A nanobody against a DnaA N-terminal domain-containing protein

A tryptophan on one of the target's helices stood at the centre of this site, with other aromatic side chains and several charged ones around it. The target was a DnaA N-terminal domain-containing protein from Bacillaceae, and the binder was a nanobody, numbered sequentially along its chain. Nothing here was measured; all structures and effects were predicted.

Target: MEQWKQVLHLISERISKPSFETWLKNTTAEIKDDVVIVKTKNEFQADWLEERYKTMMIETIKEVTGHTMEVEITGQTIQKNMEFQSSKELPKSAFDELKGLILAQQKKIQELEDRIARLEQK

Starting nanobody: QVQLQESGGGLVQAGGSLRLSCAASGSISVIKFMGWYRQAPGKQREFVAISYRGKALYAGSVKGRFTISRDNAKNTVYLQMNSLEPEDTAVYYCNVFHDDTEYWGQGTQVTVSA

This is the structural model for those sequences.
Amino acid sequence: MEQWKQVLHLISERISKPSFETWLKNTTAEIKDDVVIVKTKNEFQADWLEERYKTMMIETIKEVTGHTMEVEITGQTIQKNMEFQSSKELPKSAFDELKGLILAQQKKIQELEDRIARLEQK
Amino acid sequence: QVQLQESGGGLVQAGGSLRLSCAASGSISVIKFMGWYRQAPGKQREFVAISYRGKALYAGSVKGRFTISRDNAKNTVYLQMNSLEPEDTAVYYCNVFHDDTEYWGQGTQVTVSA
């Protein structure tokens, strides 16, 4: 979302550079039904953004778009690309099961996106 | 108003250990977000670790070697640094969020010699 880059730029001027780079710089967002869906790399980041930055996001989105929108913040399970340690970890077999479900859902999403793209070719 | 007092930095040989402390004062409530960043000479300040709601997140470069912990009664966060390497040489900064305000310590120097 191009407006999301502008939102992030404004936030970067309002918080410290280390905090912006740690928590916000790598987020993406999309709009569905007047809700801005902000995507993060992990659930810890999503929980922190929800508590600390959600209000700032809502206000900054209004500044950029002219509209008050709700914000939903979702984290994705980091599978191989980010090293972090939780104070509680899932058992290995449960982790493998969850990974399989996520991959299956992503495949279904890709198939639906392909169908939508074919329909939109008119 | 939150004031941060860091301690525990110093000079250590590679493979050694240090424990950093950061005590937050000037607040009567429990501080939920406490963590550590570091800045090596000529580099940007980078994330090291954070403690939030009983959970910890670590930068990949320190995972398995560093452990963050806290004492909520003292509003104090600790960073246990084991298996130190020369690349860990930096000024380590305590970072706290409280009442919508971000606070930083003055930093404590950690130097790891080969």
């Amino acid at each position: 979302m191009e407006q999301w880059k502008q939102v992030l730029h404004l936030i970067s001027e309002r918080i410290s550079k280390p905090s912006f780079e740690t928590w916000l710089k790598n987020t993406t967002a999309e709009i569905k039904d007047d809700v801005v869906i902000v995507k993060t790399k992990n659930e810890f980041q999503a929980d922190w953004l929800e508590e600390r930055y959600k209000t700032m996001m809502i206000e900054t989105i209004k500044e950029v778009t002219g509209h008050t929108m709700e914000v939903e913040i979702t984290g994705q399970t980091i599978q191989k690309n980010m090293e972090f340690q939780s104070s509680k970890e899932l058992p290995k077999s449960a982790f493998d099961e969850l990974k399989g479900l996520i991959l299956a859902q992503q495949k279904k999403i890709q198939e639906l996106e392909d169908r939508i793209a074919r329909l939109e070719q008119k | 108003q939150v004031q941060l007092q860091e301690s525990g930095g110093g000079l250590v040989q590679a493979g050694g250990s240090l424990r950093l402390s950061c005590a937050a004062s000037g607040s009567i409530s429990v501080i939920k977000f406490m963590g550590w960043y570091r800045q090596a000479p000529g580099k940007q300040r980078e994330f090291v670790a954070i403690s939030y709601r009983g959970k910890a997140l670590y930068a990949g470069s320190v995972k398995g070697r560093f452990t963050i912990s806290r004492d909520n009664a003292k509003n104090t966060v600790y960073l246990q640094m084991n298996s130190l390497e020369p690349e860990d040489t930096a000024v380590y900064y305590c970072n706290v969020f409280h009442d919508d305000t971000e606070y930083w310590g003055q930093g404590t120097q950690v130097t790891v010699s080969a």

The target's central tryptophan was Trp48, and its aromatic neighbours were Trp23 and Phe44. Each round mutated the baseline, the best design up to that point. Mutated residues always belonged to the binder, and the partners named for them to the target.

Round 1 made Tyr58→Ser in CDR2, where the tyrosine had rested against Gln85. Assuming this mutation, the complex was predicted to be about as stable as before. Serine found no lasting partner, suggesting that the Gln85 contact was worth little. The baseline stayed.

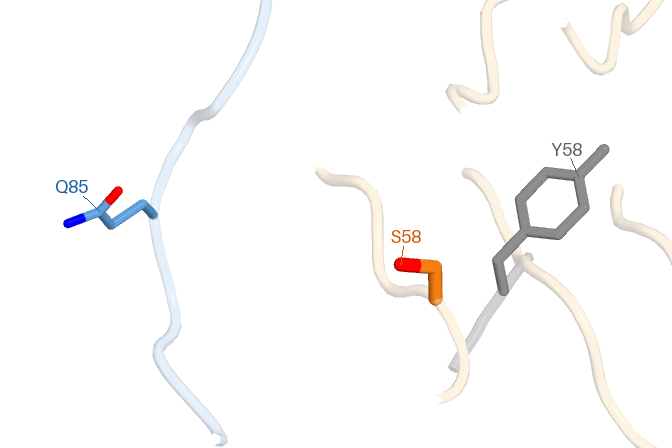
Tyr58→Ser beside target Gln85, with the old side chain gray, the new one orange and target residues blue. Dashes in these pictures mark polar contacts in a single prediction; a bond that most other predictions lack is treated as absent in the text.

Round 2 tried Phe33→Ile/Asp100→Glu. Phe33 in CDR1 had lain against Trp23 and Trp48, while the backbone of Asp100 in CDR3 hydrogen-bonded to Arg52. If both were made, predicted binding would be compromised. The variant could not be placed reliably on the target, leaving no contacts to explain the loss, and it was dropped.

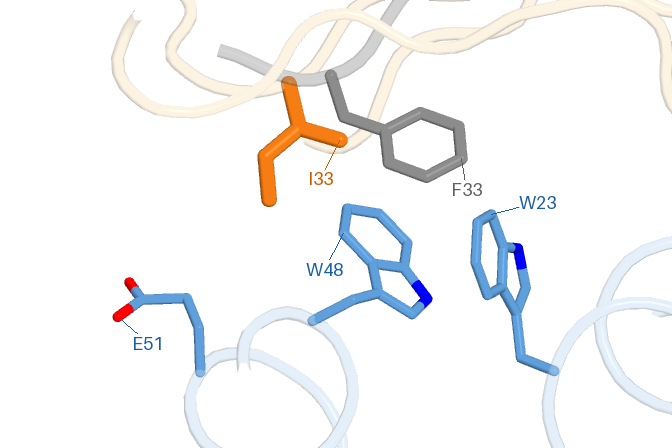
Phe33→Ile with target Trp23, Trp48 and Glu51.

Round 3 introduced Leu57→Phe/Phe97→Trp. Leu57 in CDR2 had touched Trp23, Phe44 and Phe84, and Phe97 in CDR3 had touched Trp48 and Arg52. The variant was expected to roughly equal the baseline, which stayed. Phe57 exchanged Phe84 for Asn42 and Trp97 added Tyr53, but binder Tyr37 lost its hydrogen bond to Thr22. Gains and losses may have cancelled.

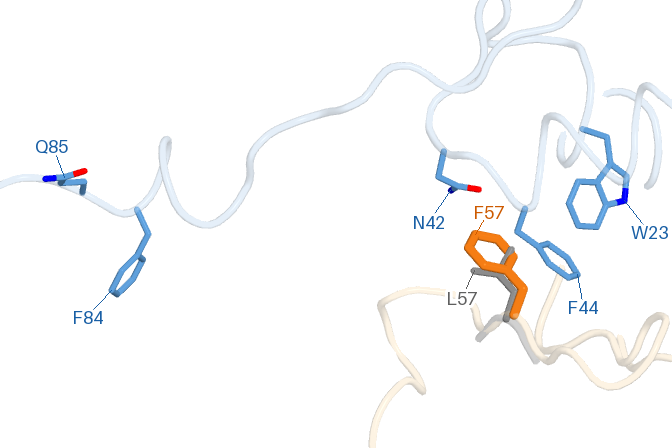
Leu57→Phe with target Trp23, Asn42, Phe44, Phe84 and Gln85.

Round 4 made Thr101→Gly, at a CDR3 position with no persistent target contact. With this mutation the modelled complex was more stable, and it became the baseline. Glycine made no contact either, although the binder shifted. Its greater backbone freedom may have let the loop settle better, but the contacts offered no explanation.

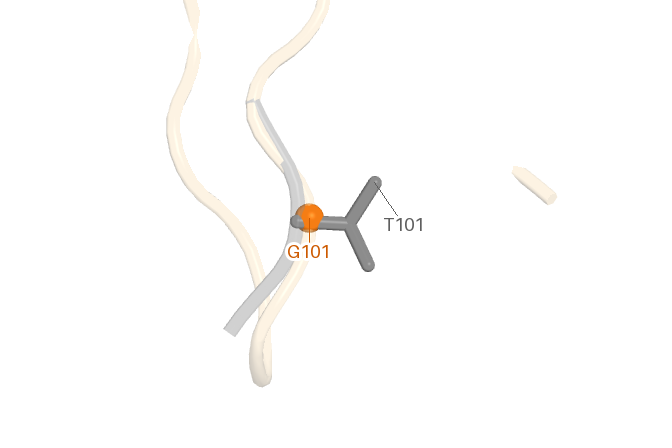
Thr101→Gly, with no target residue close enough to draw.

Round 5 tested Tyr52→Phe in CDR2. The tyrosine had lain against Phe44, Asp47, Trp48 and Glu51, hydrogen-bonding to the last. Removing its hydroxyl was predicted to compromise binding. Phenylalanine kept the same neighbours in a shifted pose but could not form the hydrogen bond, a likely cost beside an acidic side chain. Tyrosine stayed.

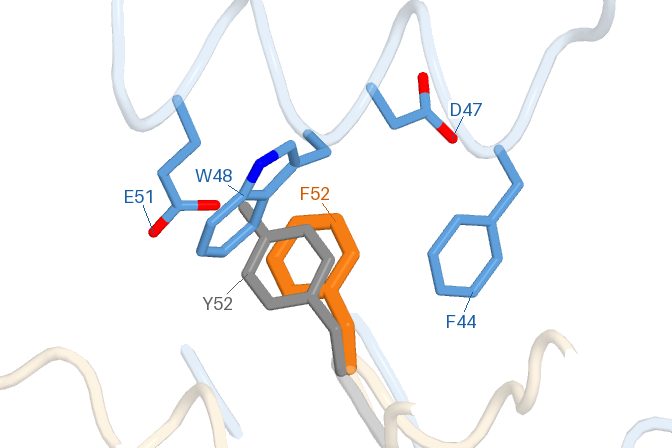
Tyr52→Phe with target Phe44, Asp47, Trp48 and Glu51.

Round 6 combined Phe33→Tyr/Tyr52→Trp/Lys55→Arg. Phe33 had touched the two tryptophans, Tyr52 the patch around Glu51, and Lys55 in CDR2 only Phe44. Given these mutations, the variant was expected to surpass the baseline, and all were carried forward. Tyr33 added a hydrogen bond to Trp23, and Arg55 a salt bridge to Asp47. Trp52 kept the tyrosine's neighbours without its hydrogen bond, and binder Lys32 lost its salt bridge to Glu51 as the pose moved. The new polar contacts and broader ring plausibly outweighed these losses, though no single mutation could be credited.

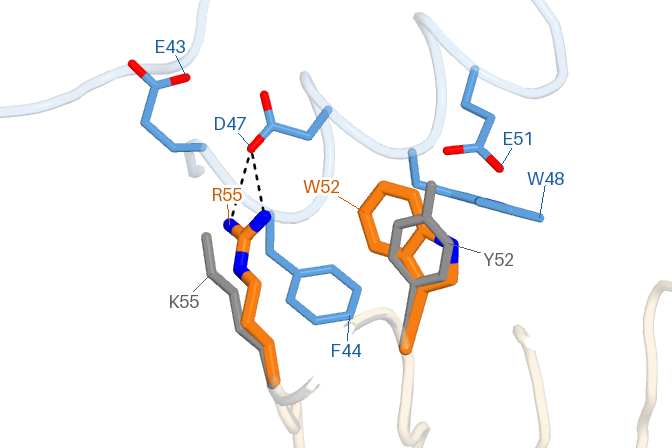
Tyr52→Trp/Lys55→Arg with target Glu43, Phe44, Asp47, Trp48 and Glu51.

Round 7 made Phe97→Val/Asp99→Tyr/Asp100→Trp in CDR3. Phe97 had covered Trp48 and Arg52, Asp99 had no regular partner, and Asp100 by now held Arg52 through both a backbone hydrogen bond and a salt bridge. The complex was computed to be far less stable, and the set was discarded. Val97 kept both neighbours, Tyr99 only grazed Arg52, and Trp100 held nothing. In the shifted pose binder Tyr33 left Trp23, although Lys32 regained Glu51. Losing a ring and the acid paired with Arg52 probably contributed.

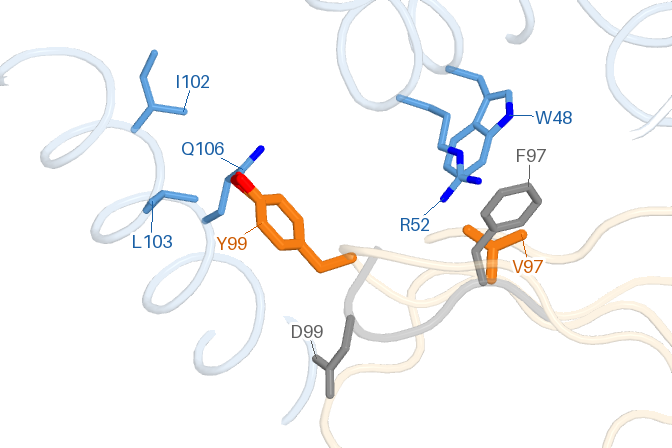
Phe97→Val/Asp99→Tyr with target Trp48, Arg52, Ile102, Leu103 and Gln106.

Round 8 tried Arg55→Val/Asp99→Asn/Glu102→Asp. Arg55 had engaged Phe44 and Asp47, Asp99 had been free, and Glu102 in CDR3 had hydrogen-bonded to Ser16 and Ser19. If these were made, predicted binding would be severely compromised. No trustworthy arrangement emerged, and the baseline stayed. Valine could not form a salt bridge and aspartate had less reach than glutamate, so either might have mattered.

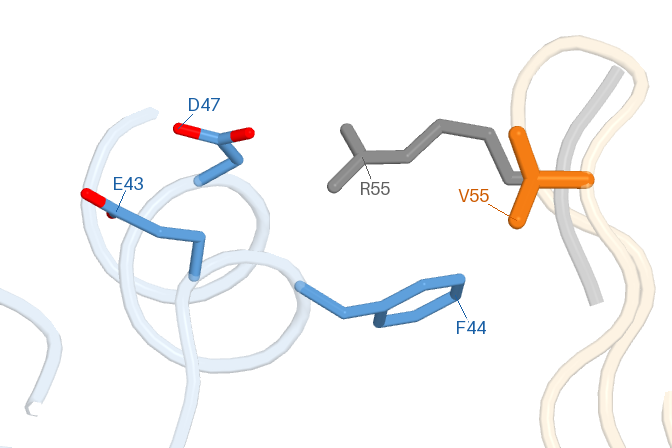
Arg55→Val, laid onto the baseline pose, with target Glu43, Phe44 and Asp47.

Round 9 introduced Arg55→Tyr/Phe97→Tyr/Asp100→Arg, replacing the partner of Phe44 and Asp47, the ring on Trp48 and Arg52, and the acid paired with Arg52. The variant was expected to fall far short of the baseline and was set aside. Its position on the target was uncertain. Removing two salt bridges while bringing a positive charge toward Arg52 was a plausible cause.

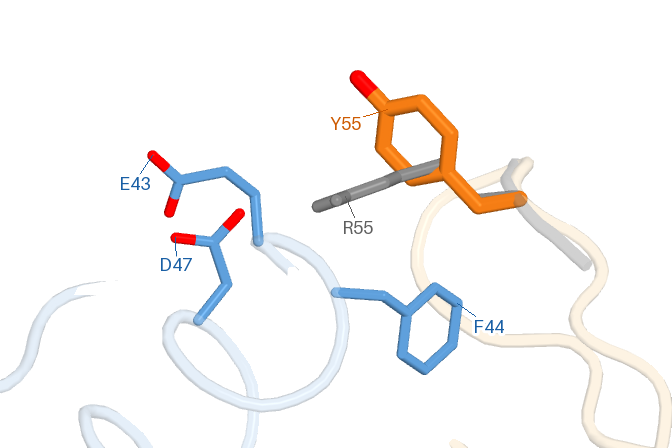
Arg55→Tyr, laid onto the baseline pose, with target Glu43, Phe44 and Asp47.

Round 10 made Trp52→Met, where the indole had spanned Phe44, Asp47, Trp48 and Glu51. Assuming methionine there, the modelled complex was less stable. Met52 no longer reached Glu51, and the binder moved: its Tyr33 left Trp23 for Glu51 and Arg52, while its Phe47 met Trp23. A slim, flexible chain probably covered this patch less well. Tryptophan stayed.

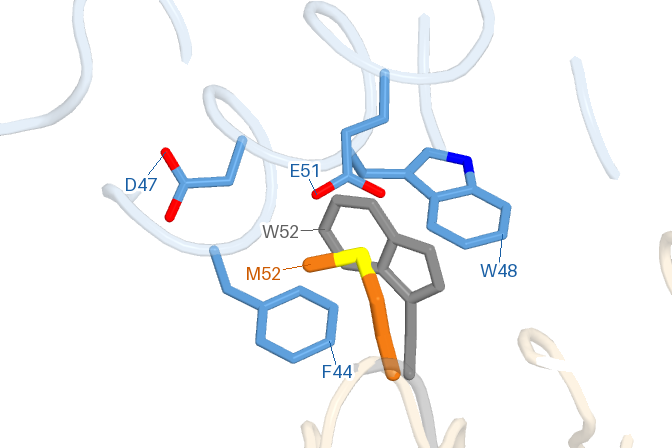
Trp52→Met with target Phe44, Asp47, Trp48 and Glu51.

Round 11 paired Trp52→Phe/Glu102→Asp, altering the ring on that same patch and the acid bonded to Ser16 and Ser19. Together they were predicted to compromise binding severely, and neither was kept. The binder had no dependable placement. Both variants carrying Asp102 had ended this way, hinting that glutamate's length mattered, though the mutation was never tested alone.

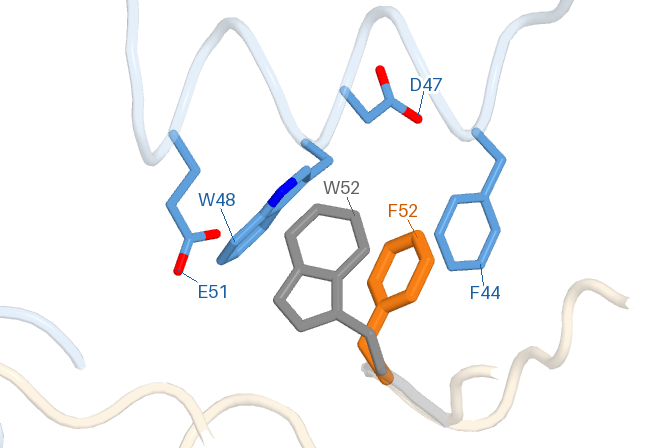
Trp52→Phe, laid onto the baseline pose, with target Phe44, Asp47, Trp48 and Glu51.

Round 12 tested Phe97→Tyr/Asp100→Gly. Both old residues had touched Arg52, and Phe97 had also touched Trp48. Given the pair, the variant was expected to fall well below the baseline, which stayed. In a shifted pose Tyr97 added hydrogen bonds to Ser19 and Tyr53. Gly100 preserved the backbone bond to Arg52 but not the salt bridge, a loss that may have contributed.

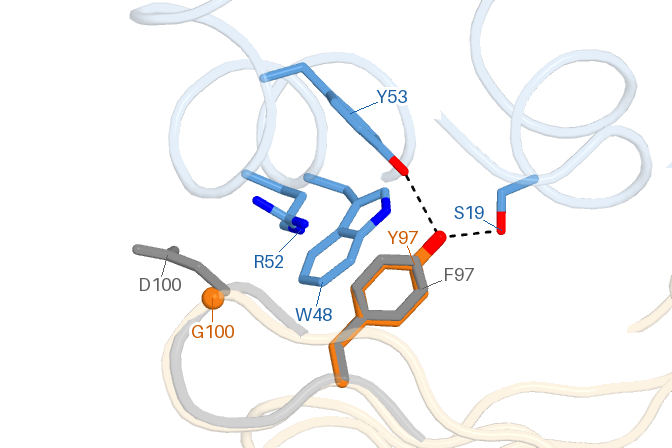
Phe97→Tyr/Asp100→Gly with target Ser19, Trp48, Arg52 and Tyr53.

Round 13 made Tyr33→Met/Leu57→Ile. Tyr33 had touched both tryptophans and hydrogen-bonded to Trp23, and Leu57 had sat against Trp23 and Phe44. The complex was computed to be less stable, so both were dropped. Met33 lost the hydrogen bond but added Phe44, and Ile57 kept leucine's partners. As the pose moved, binder Lys32 regained Glu51 and the backbone of binder His98 bonded to Arg52. These contacts did not clearly explain the decline.

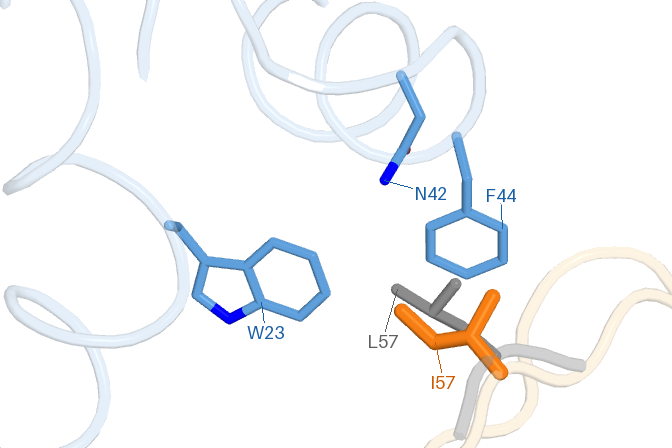
Leu57→Ile with target Trp23, Asn42 and Phe44.

Round 14 tried Ile28→Leu/Phe97→Tyr. Ile28 in CDR1 had no steady partner, while Phe97 had rested on Trp48 and Arg52. If both were made, binding would be expected to suffer. Leu28 stayed clear of the target, and Tyr97 again bonded to Ser19 and Tyr53 in a shifted pose. Those bonds may not have repaid the cost of taking a hydroxyl out of water, although Leu28 could not be excluded as a cause. The baseline stayed.

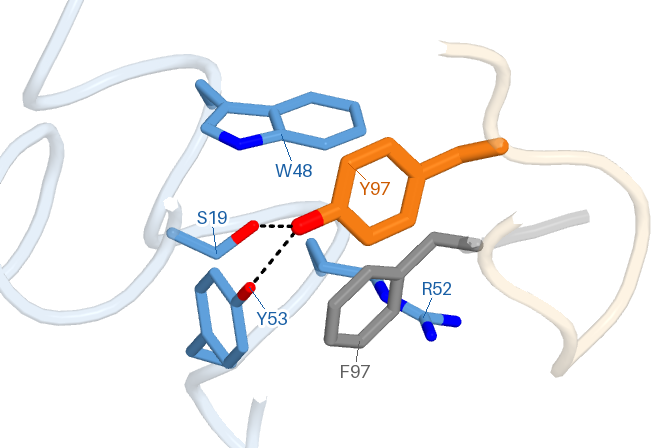
Phe97→Tyr with target Ser19, Trp48, Arg52 and Tyr53.

Round 15 introduced Leu57→Asp, where leucine had nestled against Trp23 and Phe44. The variant was predicted to fall short of the baseline. The binder shifted, and Asp57 retained only Phe44. A short, charged side chain probably suited this nonpolar surface poorly, and leucine stayed.

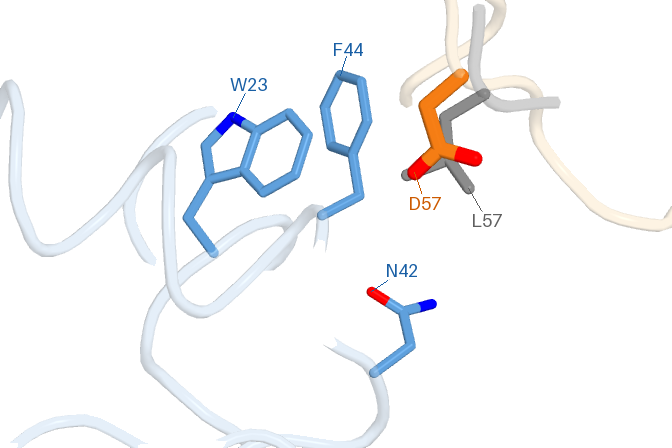
Leu57→Asp with target Trp23, Asn42 and Phe44.

Round 16 combined Trp52→Tyr/Asp99→Gly. Trp52 had covered Phe44, Asp47, Trp48 and Glu51, and Asp99 had no lasting contact. Assuming both, the modelled complex was about as stable as before, so the baseline stood. With the pose shifted, Tyr52 kept those neighbours and hydrogen-bonded to Glu51, binder Lys32 recovered its salt bridge, and Gly99 brushed Arg52. The polar contacts may have compensated for the smaller ring.

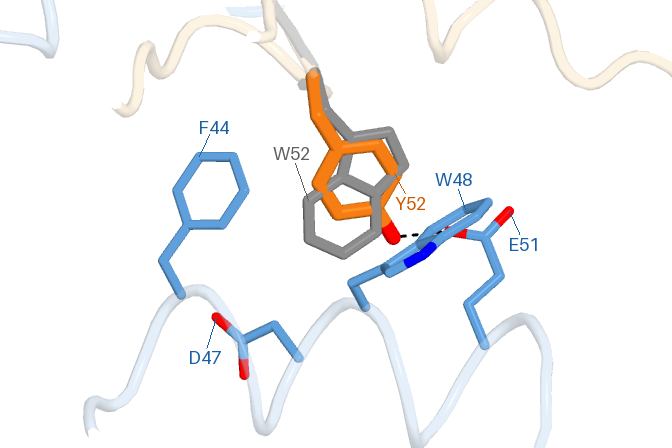
Trp52→Tyr with target Phe44, Asp47, Trp48 and Glu51.

Round 17 made Tyr33→Gly/His98→Trp. Tyr33 had engaged Trp23 and Trp48, while His98 in CDR3 had no steady partner. Together the mutations were predicted to improve binding, and they entered the baseline. Gly33 only skimmed Trp48 and Trp98 held nothing on the target, but binder Ile50 now reached Trp48. Removing the ring may have made room for closer packing, or Trp98 may have shaped its loop; the two effects were not separated.

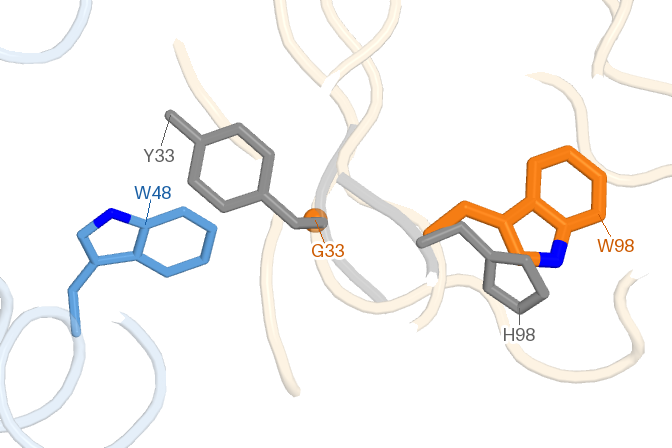
Tyr33→Gly/His98→Trp with target Trp48.

Round 18 tested Trp52→Phe alone. In this baseline the indole touched its usual neighbours and also hydrogen-bonded to Glu51. Given phenylalanine, the variant was expected to fall below the baseline, which stayed. Phe52 kept the neighbours but lost the bond, and the shifted pose brought binder Phe47 against Trp23. As in round 5, a ring without a hydrogen-bond donor seemed the poorer match.

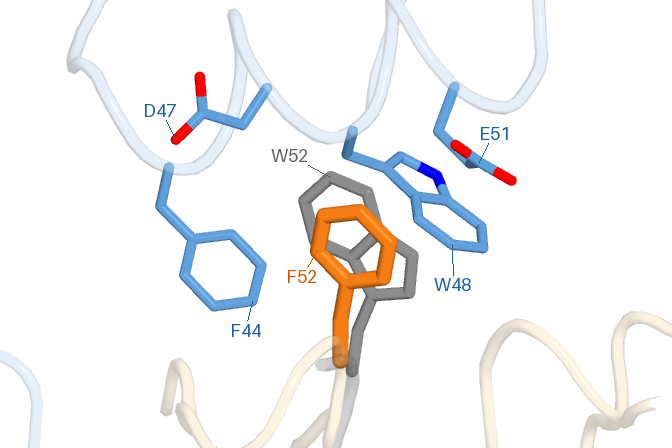
Trp52→Phe with target Phe44, Asp47, Trp48 and Glu51.

Round 19 tried Gly33→Asp/Gly54→Asn. Gly33 had lightly touched Trp48, and Gly54 in CDR2 had no regular contact by this stage. With both, the complex was computed to be less stable, and neither was kept. Asp33 met Trp48 and formed a salt bridge to Arg52, while Asn54 grazed Glu89. The added contacts did not account for the loss, though placing a charge against Trp48 or giving up glycine's flexibility might have.

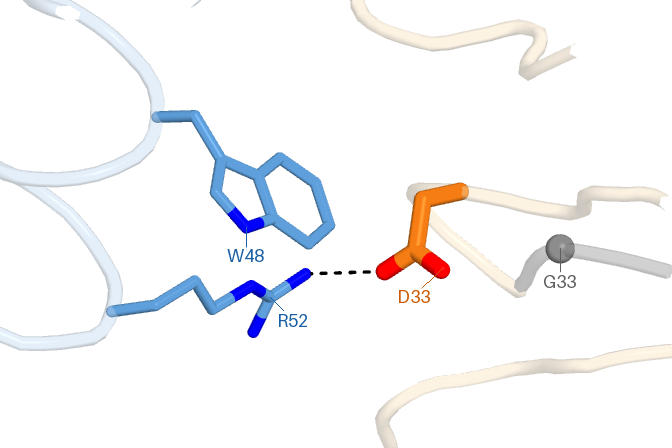
Gly33→Asp with target Trp48 and Arg52.

The best design overall came from round 17. It differed from the start by Phe33→Gly/Tyr52→Trp/Lys55→Arg/His98→Trp/Thr101→Gly, and was predicted to bind far better, with a confidently modelled interface.

Final nanobody: QVQLQESGGGLVQAGGSLRLSCAASGSISVIKGMGWYRQAPGKQREFVAISWRGRALYAGSVKGRFTISRDNAKNTVYLQMNSLEPEDTAVYYCNVFWDDGEYWGQGTQVTVSA

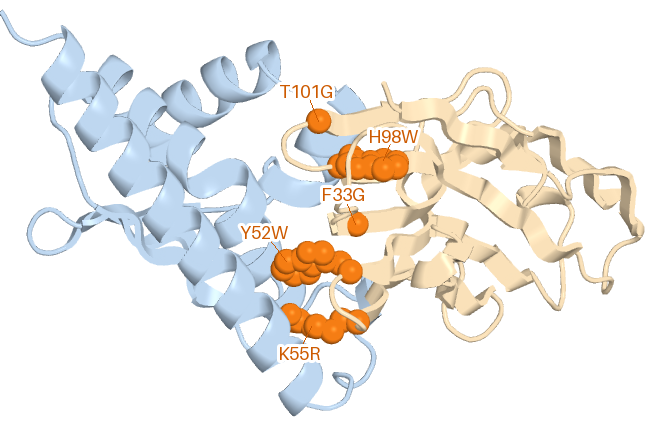
The whole final complex, with the target pale blue, the binder pale orange and side chains that differ from the start as orange spheres.

The predictions favored nonpolar cover for the target's aromatic patch, with binder Ile50 against Trp23, Phe44 and Trp48, Leu57 against Trp23 and Phe44, and Phe97 against Trp48 and Arg52. Binder position 52 did best with a ring able to donate a hydrogen bond to Glu51, either tryptophan or tyrosine. Positive side chains met the acidic edge, binder Lys32 and Arg53 pairing with Glu51 and Arg55 with Asp47. Binder Glu102 reached Ser16 and Ser19, while framework residues Tyr37, Gln44, Arg45, Phe47 and Trp104 together held target Lys17, Pro18 and Thr22. Glycine was favored at binder position 101 and, in company with Trp98, at 33.

The predictions argued against phenylalanine or methionine at binder position 52 and aspartate at 57. Less certainly, because other mutations came with them, they disfavored tyrosine at 97, aspartate at 33 or 102, and replacing Arg55 or Asp100, although Asp100 was not among the final design's contacts. Extra hydrogen bonds or salt bridges did not by themselves bring better predicted binding.